Reshaping a minibinder against dUTPase

A phenylalanine on a loop was the landmark of this site on deoxyuridine 5'-triphosphate nucleotidohydrolase, or dUTPase. The first and third helices of a 69-residue minibinder gathered around its ring. All structures and effects on binding described here came from computer predictions, with nothing measured in a laboratory.

The target sequence: MTSASESAPAVSSPPAKRVKTDEATTTTMPAAAAAAATEQVPSLQVKKLSPAGRLPTRGSAFAAGYDLYAAKDTTVPARGKVLVDTDISIAVPAGTYGRIAPRSGLASKHFIDTGAGVIDADYRGQVKVLLFNHAEADYAIKEGDRIAQLVLERIVTPDVVEVEELQESVRGAGGFGSTGYGNTN

The starting binder: SSRAEQQRALSEFGERMDEEAAEEFIRKVLGFSREDRELLVHYLERWKEGFPRGSEERRILEEVIRRLR

Backbone model:
């Protein structure tokens, strides 16, 4: 616990940044496990860009991501594609990126998938969803339909260093000689 | 239509999403043209991304993709 003056951060009003970080005292947390296991992930921040914008939601505690919703009626043409508005923008937590993945019902039943959609942590434009329809019939999307999911993944972005040689590893280039390209015929 | 058959196969597989359904799906798809198999492999690659890493569904999809490639 921070001191009484720190636990009610008088300076938190304008930024409120420290409110969403840990507030635990060192006496309450094991050092290594606390650093790895109990550090809170910042919230997924969402701005509605119109009254039609809807907050992303998780369908269950085990869902891979958050449902994204169509902001208006549109059609995915047979054998075609459409870019669907969500009328939201987001700020994914630092150290993560967002990606857009298909929702299972569209994928399994309607032959609909998504184009690759990477949302960097500093992207503030509208989240849009590219849908491909592989079926022979148009697919109608209505405002408020769940059209994709947003998956947040932790990433590292280390510096790039050029080397002349790579040291061998236990696995090598997919297995030393014994599993090389000679196994692919 | 070939697309209707592909869509029906995907729906039947997705309904169960277990190893037996995966084997049935693979058997059907191996009978499709190379072009149709390649399309379905790319489609399955995207579909699997909608499941958590380490989930049973993702593992099954990864195996199907490996078998059809």
């Amino acid at each position: 616990m921070t001191s009484a003056s720190e636990s009610a951060p008088a300076v938190s009003s304008p930024p409120a940044k420290r409110v969403k970080t840990d507030e635990a005292t060192t006496t309450t947390m094991p050092a290594a496990a606390a650093a790895a296991a109990t550090e809170q992930v910042p919230s997924l921040q969402v701005k509605k860009l119109s009254p039609a914008g809807r907050l992303p939601t998780r369908g269950s505690a085990f869902a891979a991501g958050y449902d994204l919703y169509a902001a208006k009626d549109t059609t995915v043409p047979a054998r075609g594609k459409v870019l669907v508005d969500t009328d939201i923008s987001i700020a994914v937590p630092a150290g993560t990126y967002g990606r857009i993945a298909p929702r299972s019902g569209l994928a399994s039943k309607h032959f609909i998938d998504t184009g690759a959609g990477v949302i960097d942590a500093d992207y503030r434009g509208q989240v849009k969803v590219l849908l491909f329809n592989h079926a022979e019939a148009d697919y109608a999307i209505k405002e408020g339909d769940r059209i994709a999911q947003l998956v947040l993944e932790r990433i590292v972005t280390p510096d790039v260093v050029e080397v002349e040689e790579l040291q061998e590893s236990v696995r090598g280039a997919g297995g030393f000689g014994s599993t090389g390209y000679g196994n692919t015929n | 239509s070939s697309r209707a058959e592909q869509q029906r196969a995907l729906s039947e597989f997705g309904e169960r999403m277990d190893e037996e359904a995966a084997e049935e799906f693979i058997r059907k798809v191996l009978g499709f043209s190379r072009e149709d198999r390649e399309l379905l492999v790319h489609y399955l690659e995207r579909w699997k991304e909608g499941f958590p890493r380490g989930s049973e569904e993702r593992r099954i999809l990864e195996e199907v993709i490996r078998r059809l490639r």

That landmark, the target's Phe111, lay just beyond a helix carrying Ala107, Ser108 and Lys109. Each variant made one substitution in the template, meaning the best design so far, and only an improvement replaced that template.

W47H changed a tryptophan in the binder's third helix that rested on the target's Ala107 and Ser108. Judged against the template, the variant's predicted hold was far looser. No reliable bound arrangement emerged, perhaps because the smaller, more polar histidine could not cover the target helix as the broad indole had.

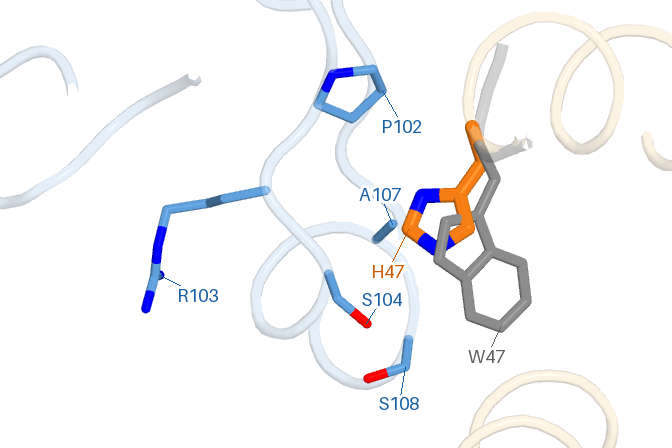
W47H laid onto the template's pose near target Ala107 and Ser108, with the old side chain gray, the new one orange and target residues blue. Each close-up shows one of several predicted models, with close polar atoms joined by dashes; the text follows the consensus of the predictions, so the two can differ.

Y43I replaced a third-helix tyrosine that lay against the target's Ala107, Phe111, Ile112, Asp113 and His134 and hydrogen-bonded to the backbone of Ala107 and Ile112. The computed comparison with the template came out about even. Isoleucine kept only Phe111 and His134, and the binder's Arg53 lost its salt bridge to target Glu153. New contacts may have compensated: binder Leu10 met target Ser108, binder Leu39 met target His134, and binder His42 hydrogen-bonded to target Asp113.

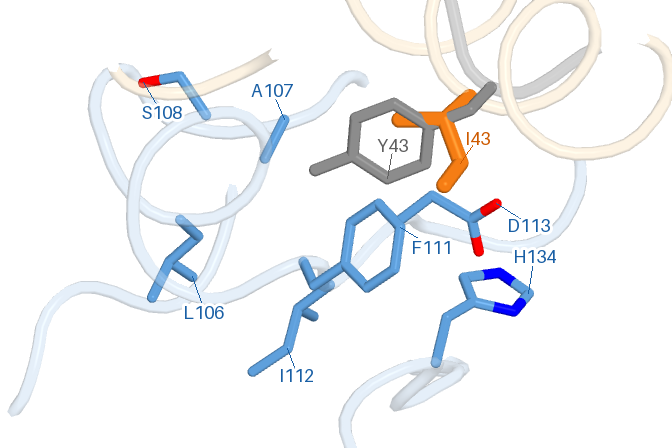
Y43I among target Ala107, Phe111, Ile112, Asp113 and His134.

Q7F altered a first-helix glutamine that touched target Phe111 and hydrogen-bonded to the backbone of target Lys109. Against the template, it lost heavily on predicted binding. The binder could not be placed with confidence. Phenylalanine cannot make that hydrogen bond, and its bulk may also have been hard to accommodate.

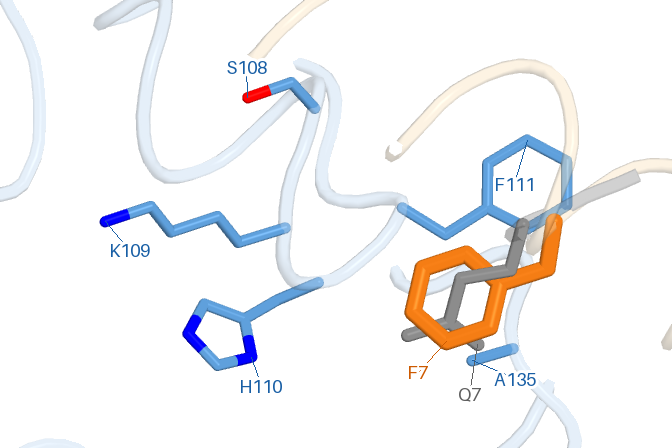
Q7F beside target Lys109, His110 and Phe111.

G50M added a side chain at the end of the third helix, where the glycine backbone hydrogen-bonded to target Gln149. With it, the binder was predicted to hold the target far less firmly. There was no dependable complex to inspect, but such a close backbone approach plausibly left no room for methionine.

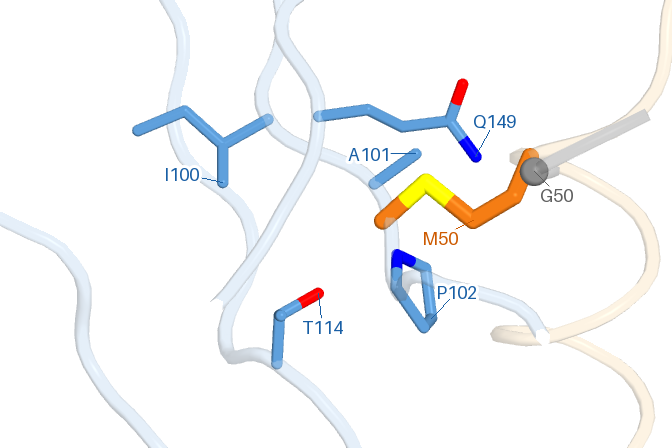
G50M laid onto the template's pose near target Ala101, Pro102 and Gln149.

Q6M exchanged a first-helix glutamine that leaned on target Phe111. Once it was introduced, the design became a tighter binder in the prediction, and this variant became the template. Methionine touched the same ring, and its flexible, nonpolar side chain probably suited the aromatic surface better than a polar amide.

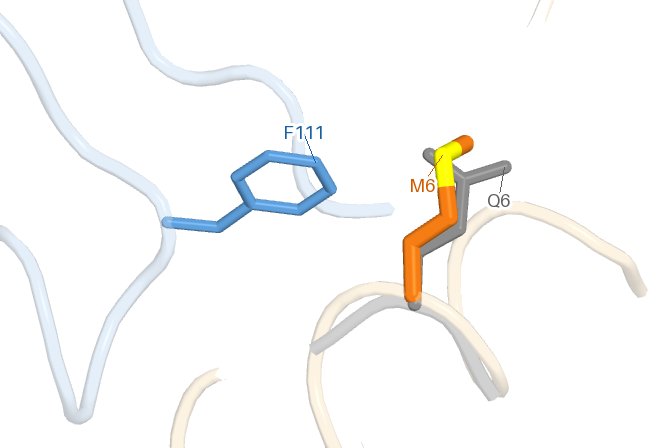
Q6M next to target Phe111.

E15D shortened a first-helix glutamate that only grazed target Lys109. Judged against the new template, the modelled hold was neither firmer nor looser. Aspartate formed a salt bridge with that lysine, but the attraction may have been offset by the cost of drawing both charges away from water.

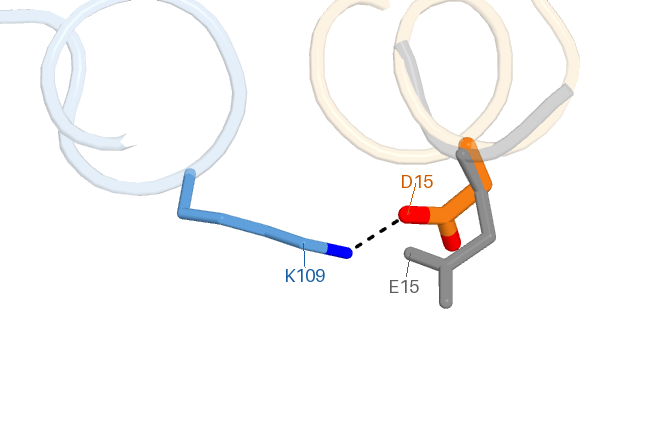
E15D next to target Lys109.

R53Y replaced the arginine, in the loop after the binder's third helix, that paired with target Glu153. Set beside the template, the variant was computed to bind worse. Tyrosine hardly reached the glutamate, suggesting that a neutral ring was a poor substitute for the positive charge.

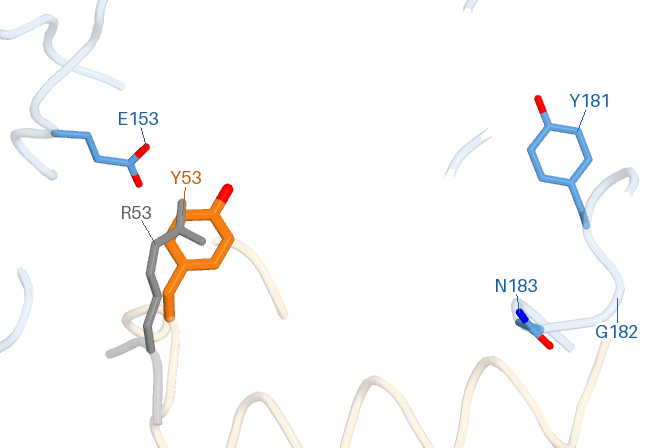
R53Y with target Glu153, Tyr181 and Asn183.

L10F enlarged a first-helix leucine that sat against target Phe111. Against the template, it was expected to lose on binding by a wide margin. No convincing docked position remained. Both side chains are hydrophobic, so the likelier problem was fitting a larger, rigid ring into leucine's space.

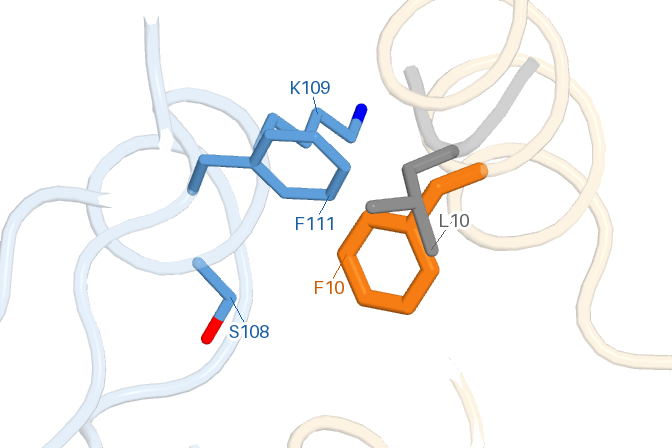
L10F near target Ser108, Lys109 and Phe111.

R58Y removed a fourth-helix positive charge that lay close to another, the target's Arg99. With it, the modelled binder held the target about as firmly as before. Tyrosine made no lasting contact, and any repulsion it relieved was presumably mild.

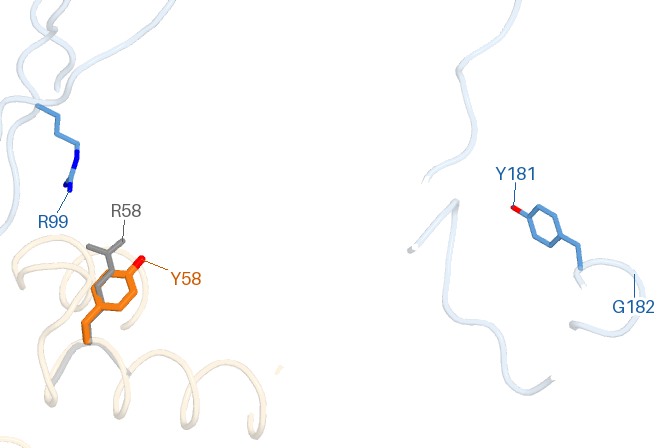
R58Y with target Arg99, Tyr181 and Gly182.

R3L changed an arginine early in the first helix that lay along target Glu136 and the like-charged Arg79, and hydrogen-bonded to the backbone of target His134. Once leucine was in place, the design became a far weaker binder by prediction. Its position on the target was uncertain. Arginine's reach and hydrogen bonding apparently outweighed the cost of a positive neighbour.

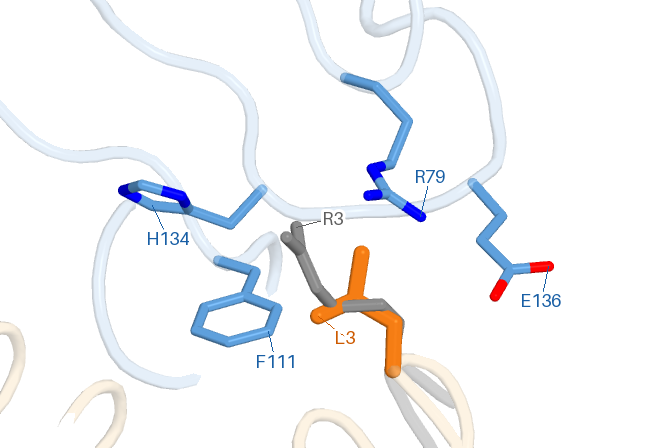
R3L among target Arg79, His134 and Glu136.

E49Y replaced a third-helix glutamate that gripped target Arg99 through a salt bridge and a hydrogen bond from its own backbone. Compared with the template's, the variant's computed hold was far looser. It yielded no trustworthy complex, possibly because a bulky, neutral tyrosine left the target's arginine without its charged partner.

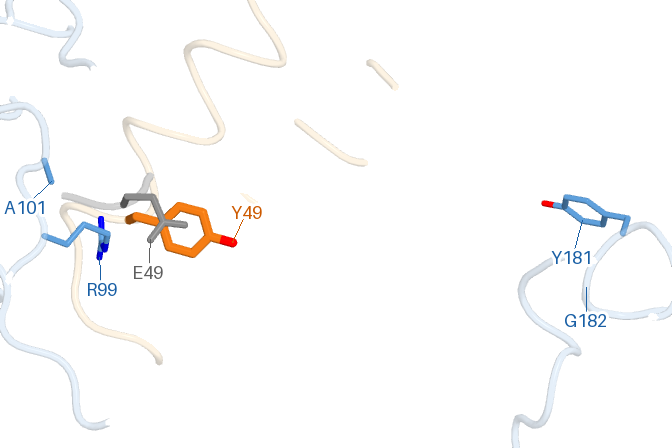
E49Y near target Arg99, Ala101 and Tyr181.

E62D trimmed a fourth-helix glutamate that had no consistent contact with the target. Variant and template were roughly equivalent in predicted binding. Aspartate found no partner either, as might be expected away from the interface, although binder Arg53 now sat near the like charge of target Arg99.

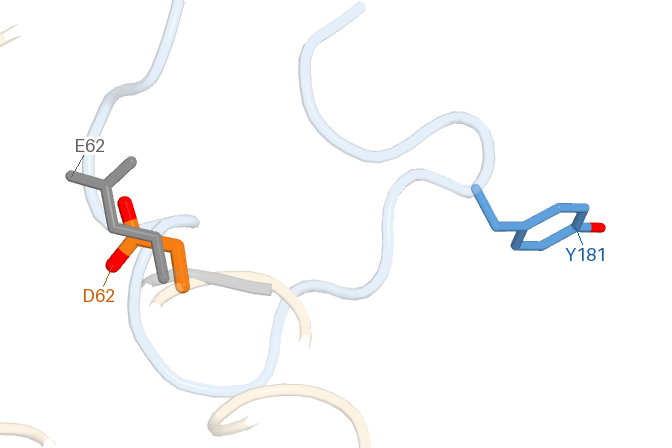
E62D with target Tyr181.

Y43F took the hydroxyl off the binder's Tyr43, which hydrogen-bonded to the backbone of target Ala107 and Ile112 and also nestled against Phe111, Asp113 and His134. Against the template, it won on predicted binding by a large margin and was carried forward alongside Q6M. Phenylalanine kept all the packing without the hydrogen bonds. Those bonds may never have repaid the cost of burying a polar group. On that reading, isoleucine had only tied because it shed the useful ring along with the hydroxyl.

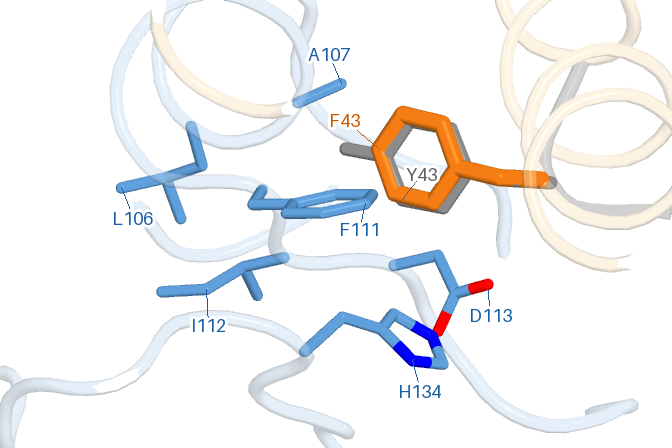
Y43F among target Ala107, Phe111, Ile112, Asp113 and His134.

Q7V put a short, branched side chain in place of the first-helix glutamine that touched target Phe111 and bonded to the Lys109 backbone. With it, the binder was expected to hold the target far less firmly than the updated template. Valine still met Phe111, but the hydrogen bond was gone. Since both a large and a small hydrophobic residue had fared badly here, the missing amide was the likely common cause.

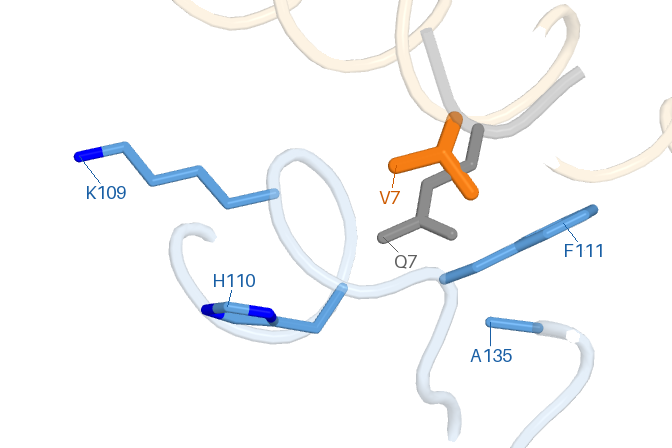
Q7V beside target Lys109, His110 and Phe111.

R46I replaced a third-helix arginine that lay across target Asp113 and hydrogen-bonded to the target's Thr114 side chain and the backbone of Ile100 and Thr114. Once the substitution was made, the design became a much weaker predicted binder. No clear binding mode survived, probably because isoleucine had neither the length nor the hydrogen-bond donors to sustain that network.

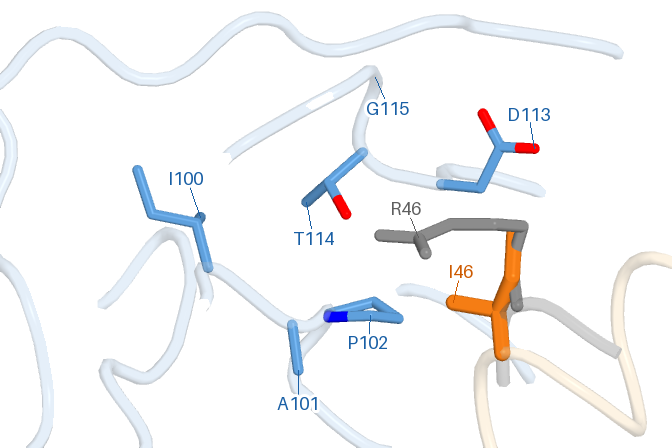
R46I near target Ile100, Asp113 and Thr114.

E5R reversed the charge of a first-helix glutamate with no regular partner on the target. Judged against the template, the predicted hold was essentially unchanged. Arginine also made no persistent contact, which suggested that charge mattered little at this position.

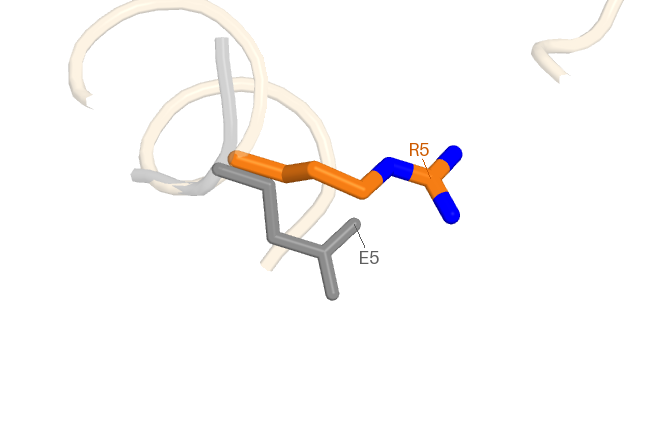
E5R, with no target residue close enough to be drawn.

S11H enlarged a first-helix serine whose backbone hydrogen-bonded to the backbone of target Ser108. The computed result was about level with the template. Histidine kept that bond and added a contact with target Lys109. The position was perhaps tolerant because its main interaction did not involve the side chain.

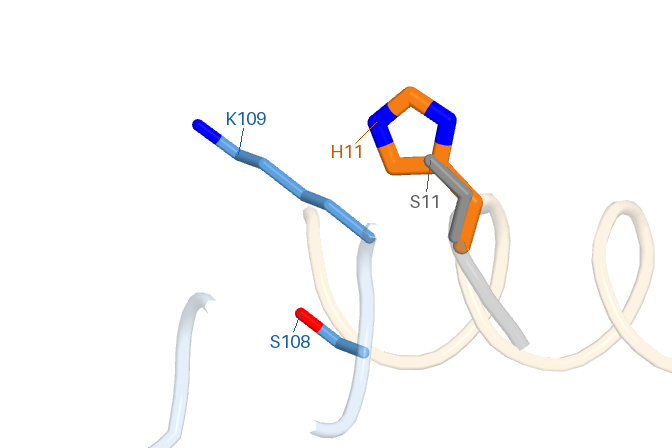
S11H beside target Ser108 and Lys109.

The best design overall carried Q6M and Y43F. It had a confidently modelled interface and was predicted to bind far better than the starting binder.

The final sequence: SSRAEMQRALSEFGERMDEEAAEEFIRKVLGFSREDRELLVHFLERWKEGFPRGSEERRILEEVIRRLR

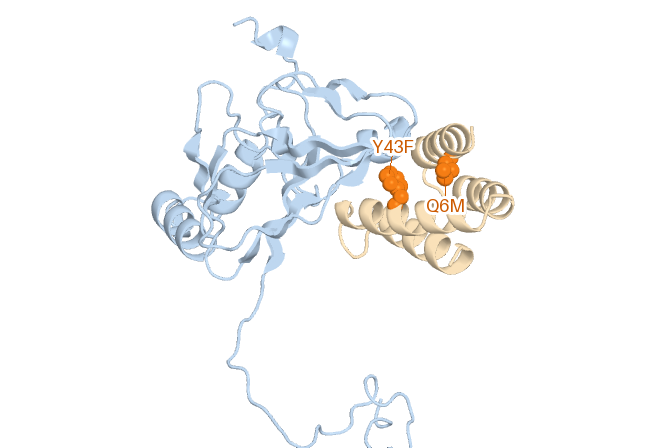
The whole final complex, with the target pale blue, the binder pale orange and the binder's Met6 and Phe43 side chains as orange spheres.

For this target, the predictions favored well-fitted nonpolar side chains around its Phe111. On the binder, that meant methionine at position 6, phenylalanine at 43 and leucine rather than phenylalanine at 10, with the untested Leu39 and Leu40 completing the cluster. They also favored the broad ring of binder Trp47 over target Ala107 and Ser108, where in the final design it hydrogen-bonded to target Ser104 as well.

Around that core, the predictions favored keeping the binder's polar anchors: Arg3, Gln7 and Arg46 for hydrogen bonds to the target's backbone, and Glu49 for the charge of target Arg99. Binder Arg53 was preferred to tyrosine, although its salt bridge was absent from the final model. The substitutions to avoid were those that traded these anchors for hydrophobic or aromatic residues, shrank Trp47, or added bulk at Gly50. Extra contacts with target Lys109 from binder positions 11 and 15 brought no predicted gain, while both improvements came from making an existing contact with the Phe111 patch less polar.